The nanobody in this story covers a mixed patch on a protein-glutamate O-methyltransferase from *Hydrogenobaculum*. One part is helical, with greasy side chains flanked by charged and polar ones. Another is built from strands, offering a lysine, two valines and a glycine-rich stretch whose backbone is open to hydrogen bonding. A nearby loop and a further short stretch of helix complete the site. The structures here are computed models, and the verdicts on binding come from predictions about the interface, not from affinities measured in a laboratory.

Target sequence: MIGIGSGFPILSKSDKPTSQRSIQTQQEINQLKSIDQDVRAHEMAHKIAGGDLTGPVNYKYVVGPNGKKYAVGGDVSIDVSSGPTPQATIKKMERVIKAALAPVDPSAQDRAVAAQAQQQLNQAQMELSQEGSNVSIYA

Starting nanobody: QVQLQESGGGLVQAGGSLRLSCKASGITISSYMMTWYRQAPGKERELVALILPNGFTVTVDSVKGRFTISRDNVQNTVYLEMNNLKPEDTAVYYCNAELRFSPIEYWGQGTQVTVSS

The predicted pose of the binder on its target:
Amino acid sequence: MIGIGSGFPILSKSDKPTSQRSIQTQQEINQLKSIDQDVRAHEMAHKIAGGDLTGPVNYKYVVGPNGKKYAVGGDVSIDVSSGPTPQATIKKMERVIKAALAPVDPSAQDRAVAAQAQQQLNQAQMELSQEGSNVSIYA
Amino acid sequence: QVQLQESGGGLVQAGGSLRLSCKASGITISSYMMTWYRQAPGKERELVALILPNGFTVTVDSVKGRFTISRDNVQNTVYLEMNNLKPEDTAVYYCNAELRFSPIEYWGQGTQVTVSS
């Protein structure tokens, strides 16, 4: 208890201690709301951009002083498996890169997913180029 | 390899104090959500306090005003300062490190805290 009745004549049910506790509690709630909004926006950006390539969002929650749950972290999986052909892989990896980098401030994990998808895209482009070379025998 | 190593647990009388430490290696704790959990016998593991990379802390109502989470980024260590301990605080306390936007997480082995009446 901050500011027990010592130093002031009012000992119990002082508006100042109650008022100050209420202000600190509301400040904590406001911070939790802001954090929750940022987490939800981050994960929803992945979901919107990735569509069917994304799994469900998993949130980590804390309970605030008002008894309500607030998201403080989250993740969503993005399907980075190759397609059945080099052409399908190229199109899929373009979608993966866009989905991974969709949040305003992508995480290190998001950037790692995008980098992996870029490497797969490059490999599929090379495979497609080599296929073209292999089929032009008599010209 | 990542390791979280808790210490500072033990037996203490009600009203006493303990300071738990969680020393990390293989990660930089300032980039992680660092969380203290506890598990009493026969109960589910429950969150006690956490500290976000930006320094914002959350402490659950049952220990608010008595427990304080903090960290030292130079020593790469997270602390739980526990004051005015009660028998109901008796539990194994675990340190957890988790990235905010990744399923990657790490757990310590736990440290026993026993509060006698």

Residues are numbered sequentially along each chain. In the starting model, the first binding loop (CDR1) placed Met33 against target Lys60 and Val72. CDR2 sent Leu52 and Phe56 to the helix around target Ile35, while CDR3 supplied Glu98, Arg100, Phe101, Ser102 and Pro103. This design was the first parent; any candidate predicted to improve on it became the next one.

The first candidate carried two CDR3 mutations, arginine 100 to methionine and phenylalanine 101 to asparagine. It was predicted to bind far worse, so the parent stayed. Arg100 had hydrogen-bonded through its side chain to the backbone of target Val72, and through its own backbone to target Gly74. Phe101 had covered target Val39, His42 and Ser107. Neither replacement had a reliable modelled position. Methionine cannot replace arginine's side-chain hydrogen bond, and asparagine is a poor substitute for a large aromatic ring, which may explain the drop.

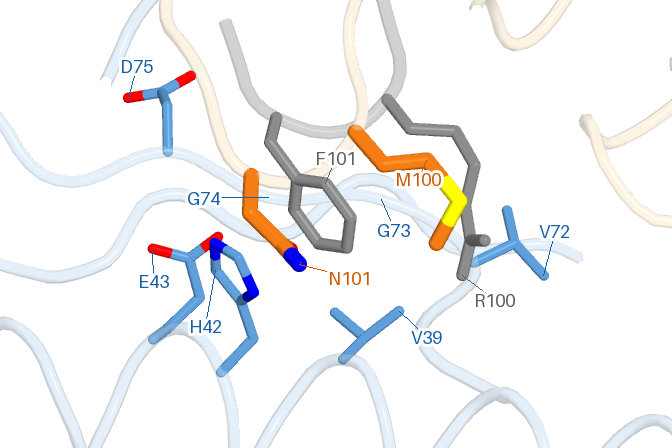
Arginine 100 to methionine and phenylalanine 101 to asparagine, with the old side chains gray, the new ones orange and target residues, including Val39, His42, Val72 and Gly74, blue. Dashes in these pictures mark polar contacts in a single prediction; some don't hold up in repeat predictions, and the text doesn't count them.

Next came methionine 33 to isoleucine in CDR1 and serine 102 to glycine in CDR3. This candidate was expected to be a stronger binder and became the parent. Ile33 kept touching target Val72 but not Lys60. Ser102 had leaned on target Gln109; Gly102 instead used its backbone to hydrogen-bond with target Lys60 and Gly74. Nearby, Glu98 and Leu52 gained contacts, while Thr35 lost a hydrogen bond to target Lys60. Glycine's lack of a side chain may have helped the backbone approach, though the two mutations were not separated.

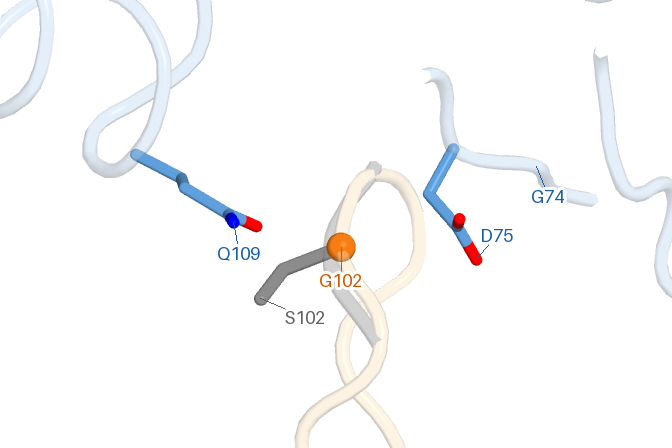
Serine 102 to glycine, shown with target Gly74, Asp75 and Gln109.

Two CDR2 mutations followed: leucine 52 to valine and asparagine 54 to leucine. Predicted binding was far weaker, and the parent was kept. Leu52 had sat against target Ile35 and Val72, but Val52 made only slight contact with Ile35. Asn54, marginal to begin with, became a leucine with no lasting contact. The binder also shifted, and Arg100 lost its hydrogen bond to the backbone of target Val72. Valine is shorter than leucine, so it may simply have filled less of the greasy surface.

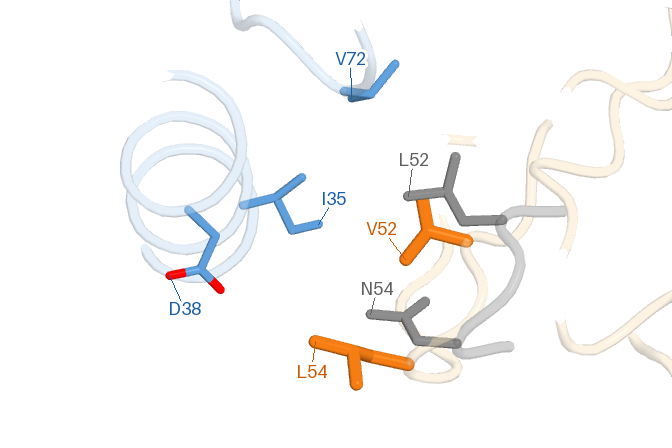
Leucine 52 to valine and asparagine 54 to leucine, near target Ile35, Asp38 and Val72.

Back in CDR3, the next candidate combined arginine 100 to glutamine with proline 103 to glycine. It was predicted to bind better and replaced the parent. Gln100 preserved both of arginine's hydrogen bonds, to target Val72 and Gly74. Pro103 had rested on target Asp75, a contact that Gly103 nearly gave up. Elsewhere, Tyr37 gained a hydrogen bond to target Lys60, while Glu98 lost some of its contact there. One inference is that position 100 needs a polar side chain more than a positive charge; what the glycine contributed is unclear.

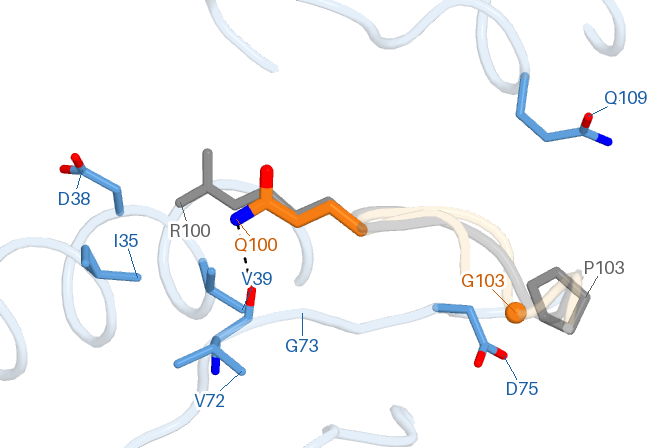
Arginine 100 to glutamine and proline 103 to glycine, with target residues including Val72, Gly73, Asp75 and Gln109.

The following candidate swapped in two isoleucines, with leucine 52 to isoleucine and phenylalanine 101 to isoleucine. The change was expected to reduce affinity severely, leaving the parent in place. Ile52 still touched target Ile35 but lost Val72. Phe101 had reached target Val39, His42 and Ser107, whereas Ile101 met only His42 and Glu43. Isoleucine lacks phenylalanine's broad aromatic face, a likely part of the loss, although both positions changed at once.

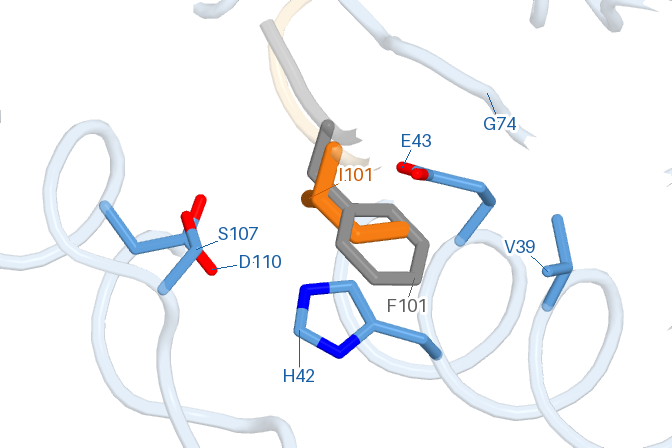
Phenylalanine 101 to isoleucine, beside target Val39, His42, Glu43 and Ser107.

Then two much bulkier residues were tried, isoleucine 33 to phenylalanine and glycine 102 to arginine. This candidate was predicted to be a far weaker binder than the parent, which stood. Ile33 had touched target Lys60 and Val72, and Gly102 had paired its backbone with that of target Gly74. With the mutations, neither residue could be placed with confidence. Added bulk at one or both sites may have been hard to accommodate.

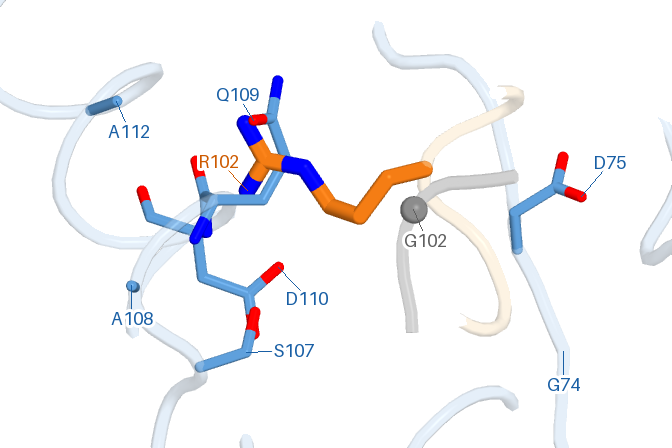
Glycine 102 to arginine, laid onto the parent's pose near target Gly74, Asp75 and Gln109.

A gentler pair came next: isoleucine 33 to valine and phenylalanine 56 to leucine. Predicted binding was weaker, so the parent did not change. Val33 held on to target Lys60 but lost Val72. Phe56 had spread across target Glu28, Gln31, Leu32 and Ile35, and Leu56 covered only Gln31 and Leu32. Both new side chains are smaller than the old ones, which fits the reduced coverage.

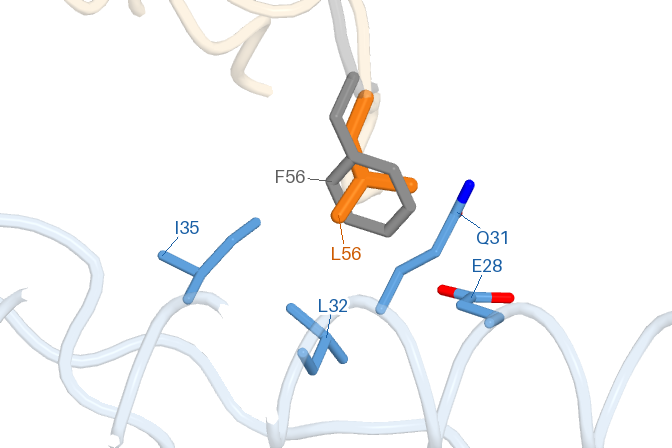
Phenylalanine 56 to leucine, against target Glu28, Gln31, Leu32 and Ile35.

In CDR3, leucine 99 to glycine was paired with phenylalanine 101 to histidine. The candidate was expected to enhance affinity, and it took over as the parent. Residue 99 had no steady target contact before or after. His101 kept phenylalanine's contacts with target Val39, His42 and Ser107 and added a hydrogen bond to Glu43. Glu98 regained contact with target Lys60, while Ile33 moved off Val72. Histidine is both aromatic and polar, which suits a site with greasy and acidic neighbors; any effect of Gly99 remains hidden.

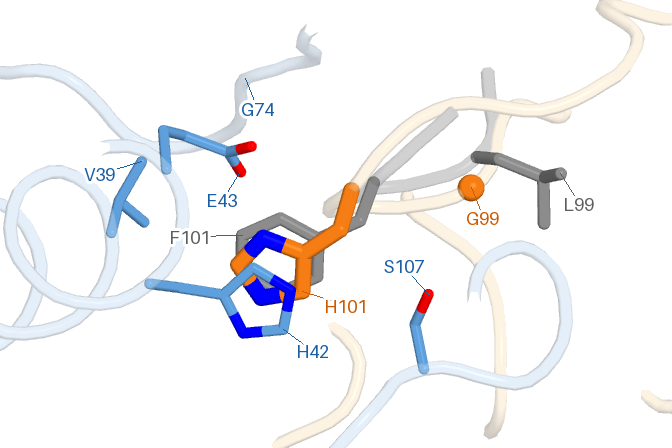
Phenylalanine 101 to histidine and leucine 99 to glycine, with target Val39, His42, Glu43, Gly74 and Ser107.

Phenylalanine 56 to isoleucine and glutamate 98 to glutamine were tested together. The result was a candidate predicted to bind worse, and the parent was retained. Ile56 touched target Gln31 and Ile35 but no longer Glu28 or Leu32. Glu98 had formed a salt bridge with target Lys60; Gln98 barely met it. Glutamine carries no negative charge to offer the lysine, a probable contributor to the decline.

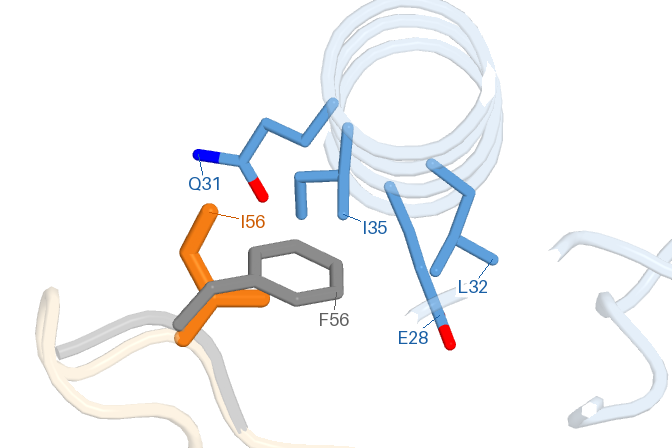
Phenylalanine 56 to isoleucine, near target Glu28, Gln31, Leu32 and Ile35.

Leucine 52 to isoleucine returned, this time with glycine 102 to asparagine. Affinity was expected to fall, and the parent held its place. Ile52 again lost target Val72 while keeping Ile35. Asn102 retained the backbone pairing with target Gly74 and even gained contact with Gln109, and Ile33 regained Val72. The extra contacts evidently did not compensate, perhaps because isoleucine's different shape suited the greasy surface less well.

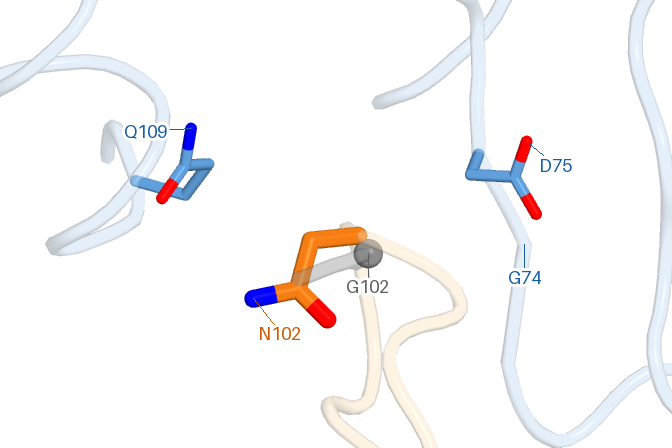
Glycine 102 to asparagine, close to target Gly74, Asp75 and Gln109.

Two CDR2 positions changed in the next candidate, leucine 52 to phenylalanine and phenylalanine 56 to asparagine. It was predicted to bind far worse than the parent, which remained. Leu52 had covered target Ile35 and Val72, and Phe56 had covered Glu28, Gln31, Leu32 and Ile35. Neither new side chain settled into a dependable position. Putting polar asparagine where an aromatic ring had met target Leu32 and Ile35 is a reasonable suspect.

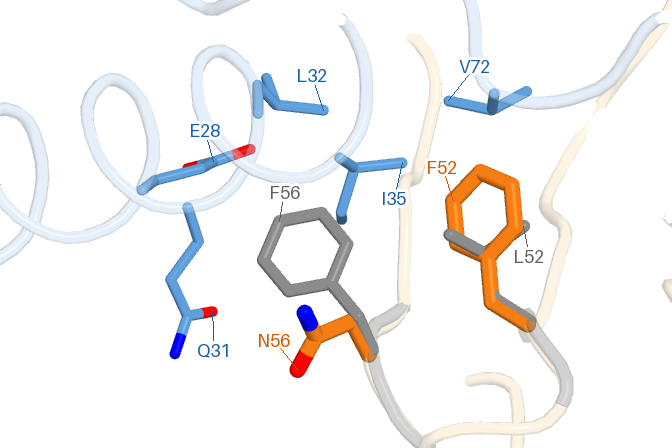
Leucine 52 to phenylalanine and phenylalanine 56 to asparagine, laid onto the parent's pose near target Gln31, Leu32, Ile35 and Val72.

Glutamine 100 to leucine and glycine 102 to serine then altered CDR3. Predicted binding was weaker, and the parent was unchanged. Leu100 kept the backbone pairing with target Gly74 but lost the side-chain hydrogen bond to the backbone of Val72, as a nonpolar side chain must. Ser102 preserved its own pairing with Gly74 and added contact with target Gln109. Glu98 lost some of its contact with target Lys60.

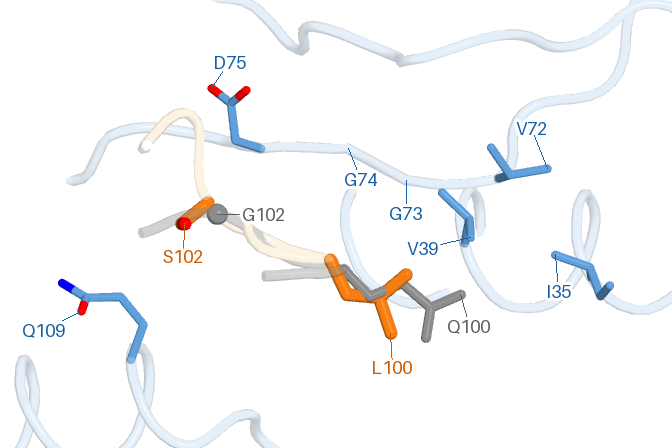
Glutamine 100 to leucine and glycine 102 to serine, with target residues including Val72, Gly74, Asp75 and Gln109.

Another candidate carried leucine 52 to phenylalanine and histidine 101 to phenylalanine. It was expected to be a much weaker binder, so the parent survived. Phe52 still met target Ile35 and Val72, and Phe101 still met Val39, His42 and Ser107. However, the hydrogen bond to target Glu43 was gone, since phenylalanine has no polar group to make it. The binder shifted too, costing Ile33 and Tyr37 their contacts with target Lys60 and Leu50 its contact with Val62.

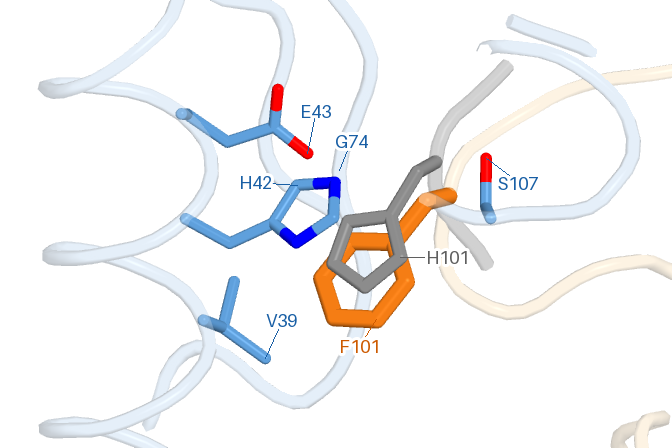
Histidine 101 to phenylalanine, beside target Val39, His42, Glu43 and Ser107.

Leucine 52 to valine was tried again, now alongside glycine 103 to glutamine. The candidate was predicted to bind far worse, and the parent stayed. Val52 made only faint contact with target Ile35 and Val72. Gln103, by contrast, gained a hydrogen bond to target Asp75, where Gly103 had offered little. Glu98 lost some contact with Lys60. The shorter side chain at position 52 may have cost more than the new polar contact returned.

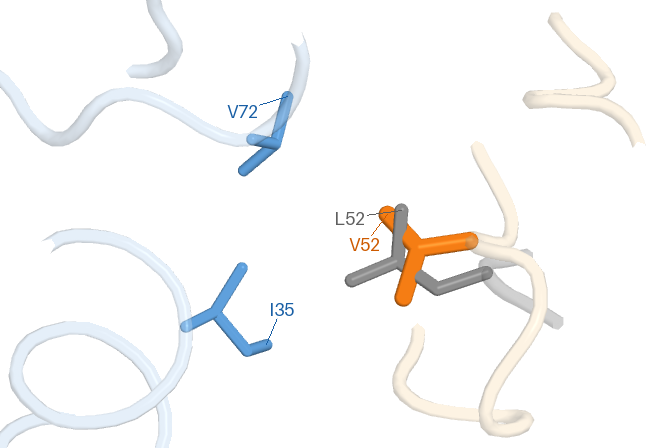
Leucine 52 to valine, near target Ile35 and Val72.

The next pair was isoleucine 33 to methionine and glutamate 98 to lysine. Affinity was expected to drop sharply, and the parent was kept. Ile33 had touched target Lys60, and Glu98 had formed its salt bridge with the same lysine. Neither replacement had a trustworthy modelled position. Lysine at 98 would bring positive charge toward positive charge, a likely source of repulsion.

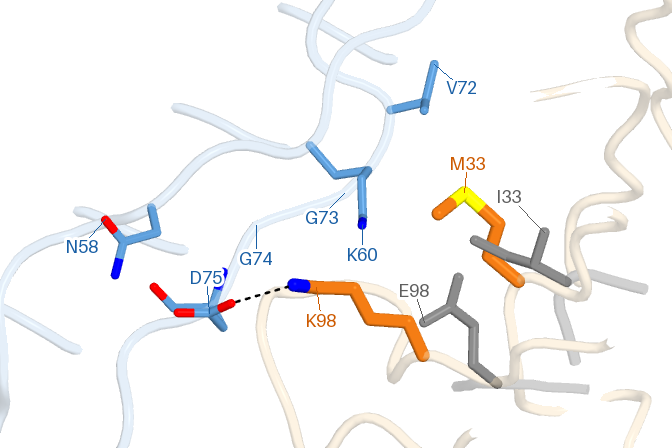
Isoleucine 33 to methionine and glutamate 98 to lysine, around target Lys60, Val72 and Gly74.

Finally, isoleucine 33 to leucine was combined with leucine 52 to phenylalanine. This candidate was predicted to bind worse, so the parent stood once more. Leu33 still touched target Lys60, and Phe52 still touched Ile35 and Val72. Thr35 even gained a hydrogen bond to Lys60, while His101 lost contact with Ser107. These modest changes do not clearly explain the result.

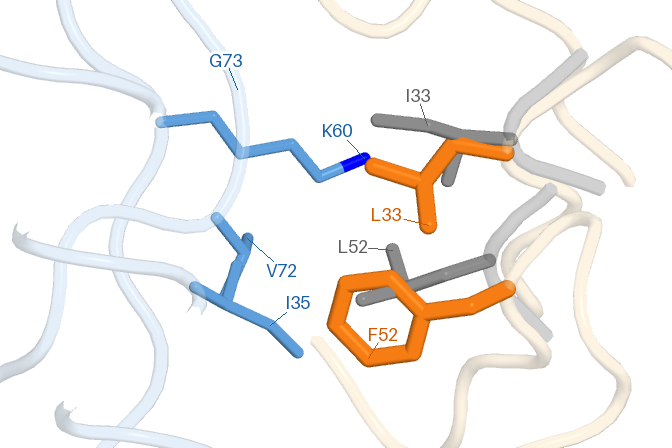
Isoleucine 33 to leucine and leucine 52 to phenylalanine, near target Ile35, Lys60, Val72 and Gly73.

The best design was therefore the parent that carried Ile33, Gly99, Gln100, His101, Gly102 and Gly103. It was predicted to bind far better than the starting nanobody.

Final nanobody: QVQLQESGGGLVQAGGSLRLSCKASGITISSYIMTWYRQAPGKERELVALILPNGFTVTVDSVKGRFTISRDNVQNTVYLEMNNLKPEDTAVYYCNAEGQHGGIEYWGQGTQVTVSS

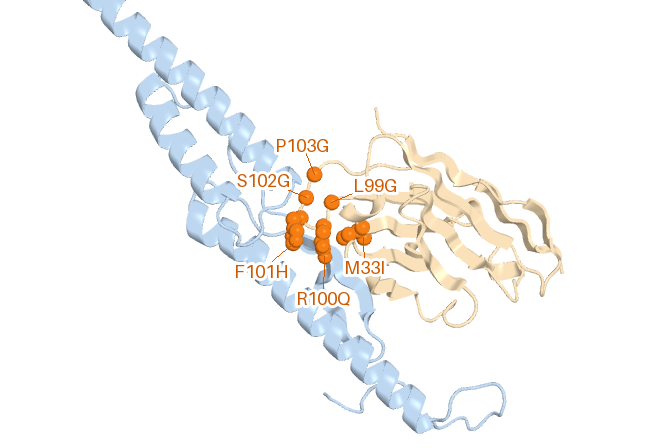
The whole final complex, with the target pale blue, the nanobody pale orange and the side chains that differ from the start as orange spheres.

What the predictions favor is a greasy CDR2 joined to a polar, closely fitting CDR3. At position 52, leucine against target Ile35 and Val72 outlasted valine, isoleucine and phenylalanine, though always in paired tests. Phenylalanine's failures there show that keeping the same contacts is not enough. Position 56 favors a broad aromatic side chain over target Gln31, Leu32 and Ile35; leucine, isoleucine and asparagine all came with losses.

Position 98 favors a negative charge facing target Lys60, so neutral or positive replacements look unwise. Position 100 favors a polar side chain that can hydrogen-bond to the backbone of target Val72: arginine and glutamine both did so, while methionine and leucine accompanied losses. At 101, histidine combines aromatic contact with a hydrogen bond to target Glu43, and asparagine and isoleucine are best avoided.

Glycine is favored at 102, where its backbone pairs with target Gly74, and large arginine looks especially risky. Isoleucine is the favored choice at 33, but its margin over similar greasy residues was never isolated. Glycines at 99 and 103 belong to the best design, yet their separate value remains unknown.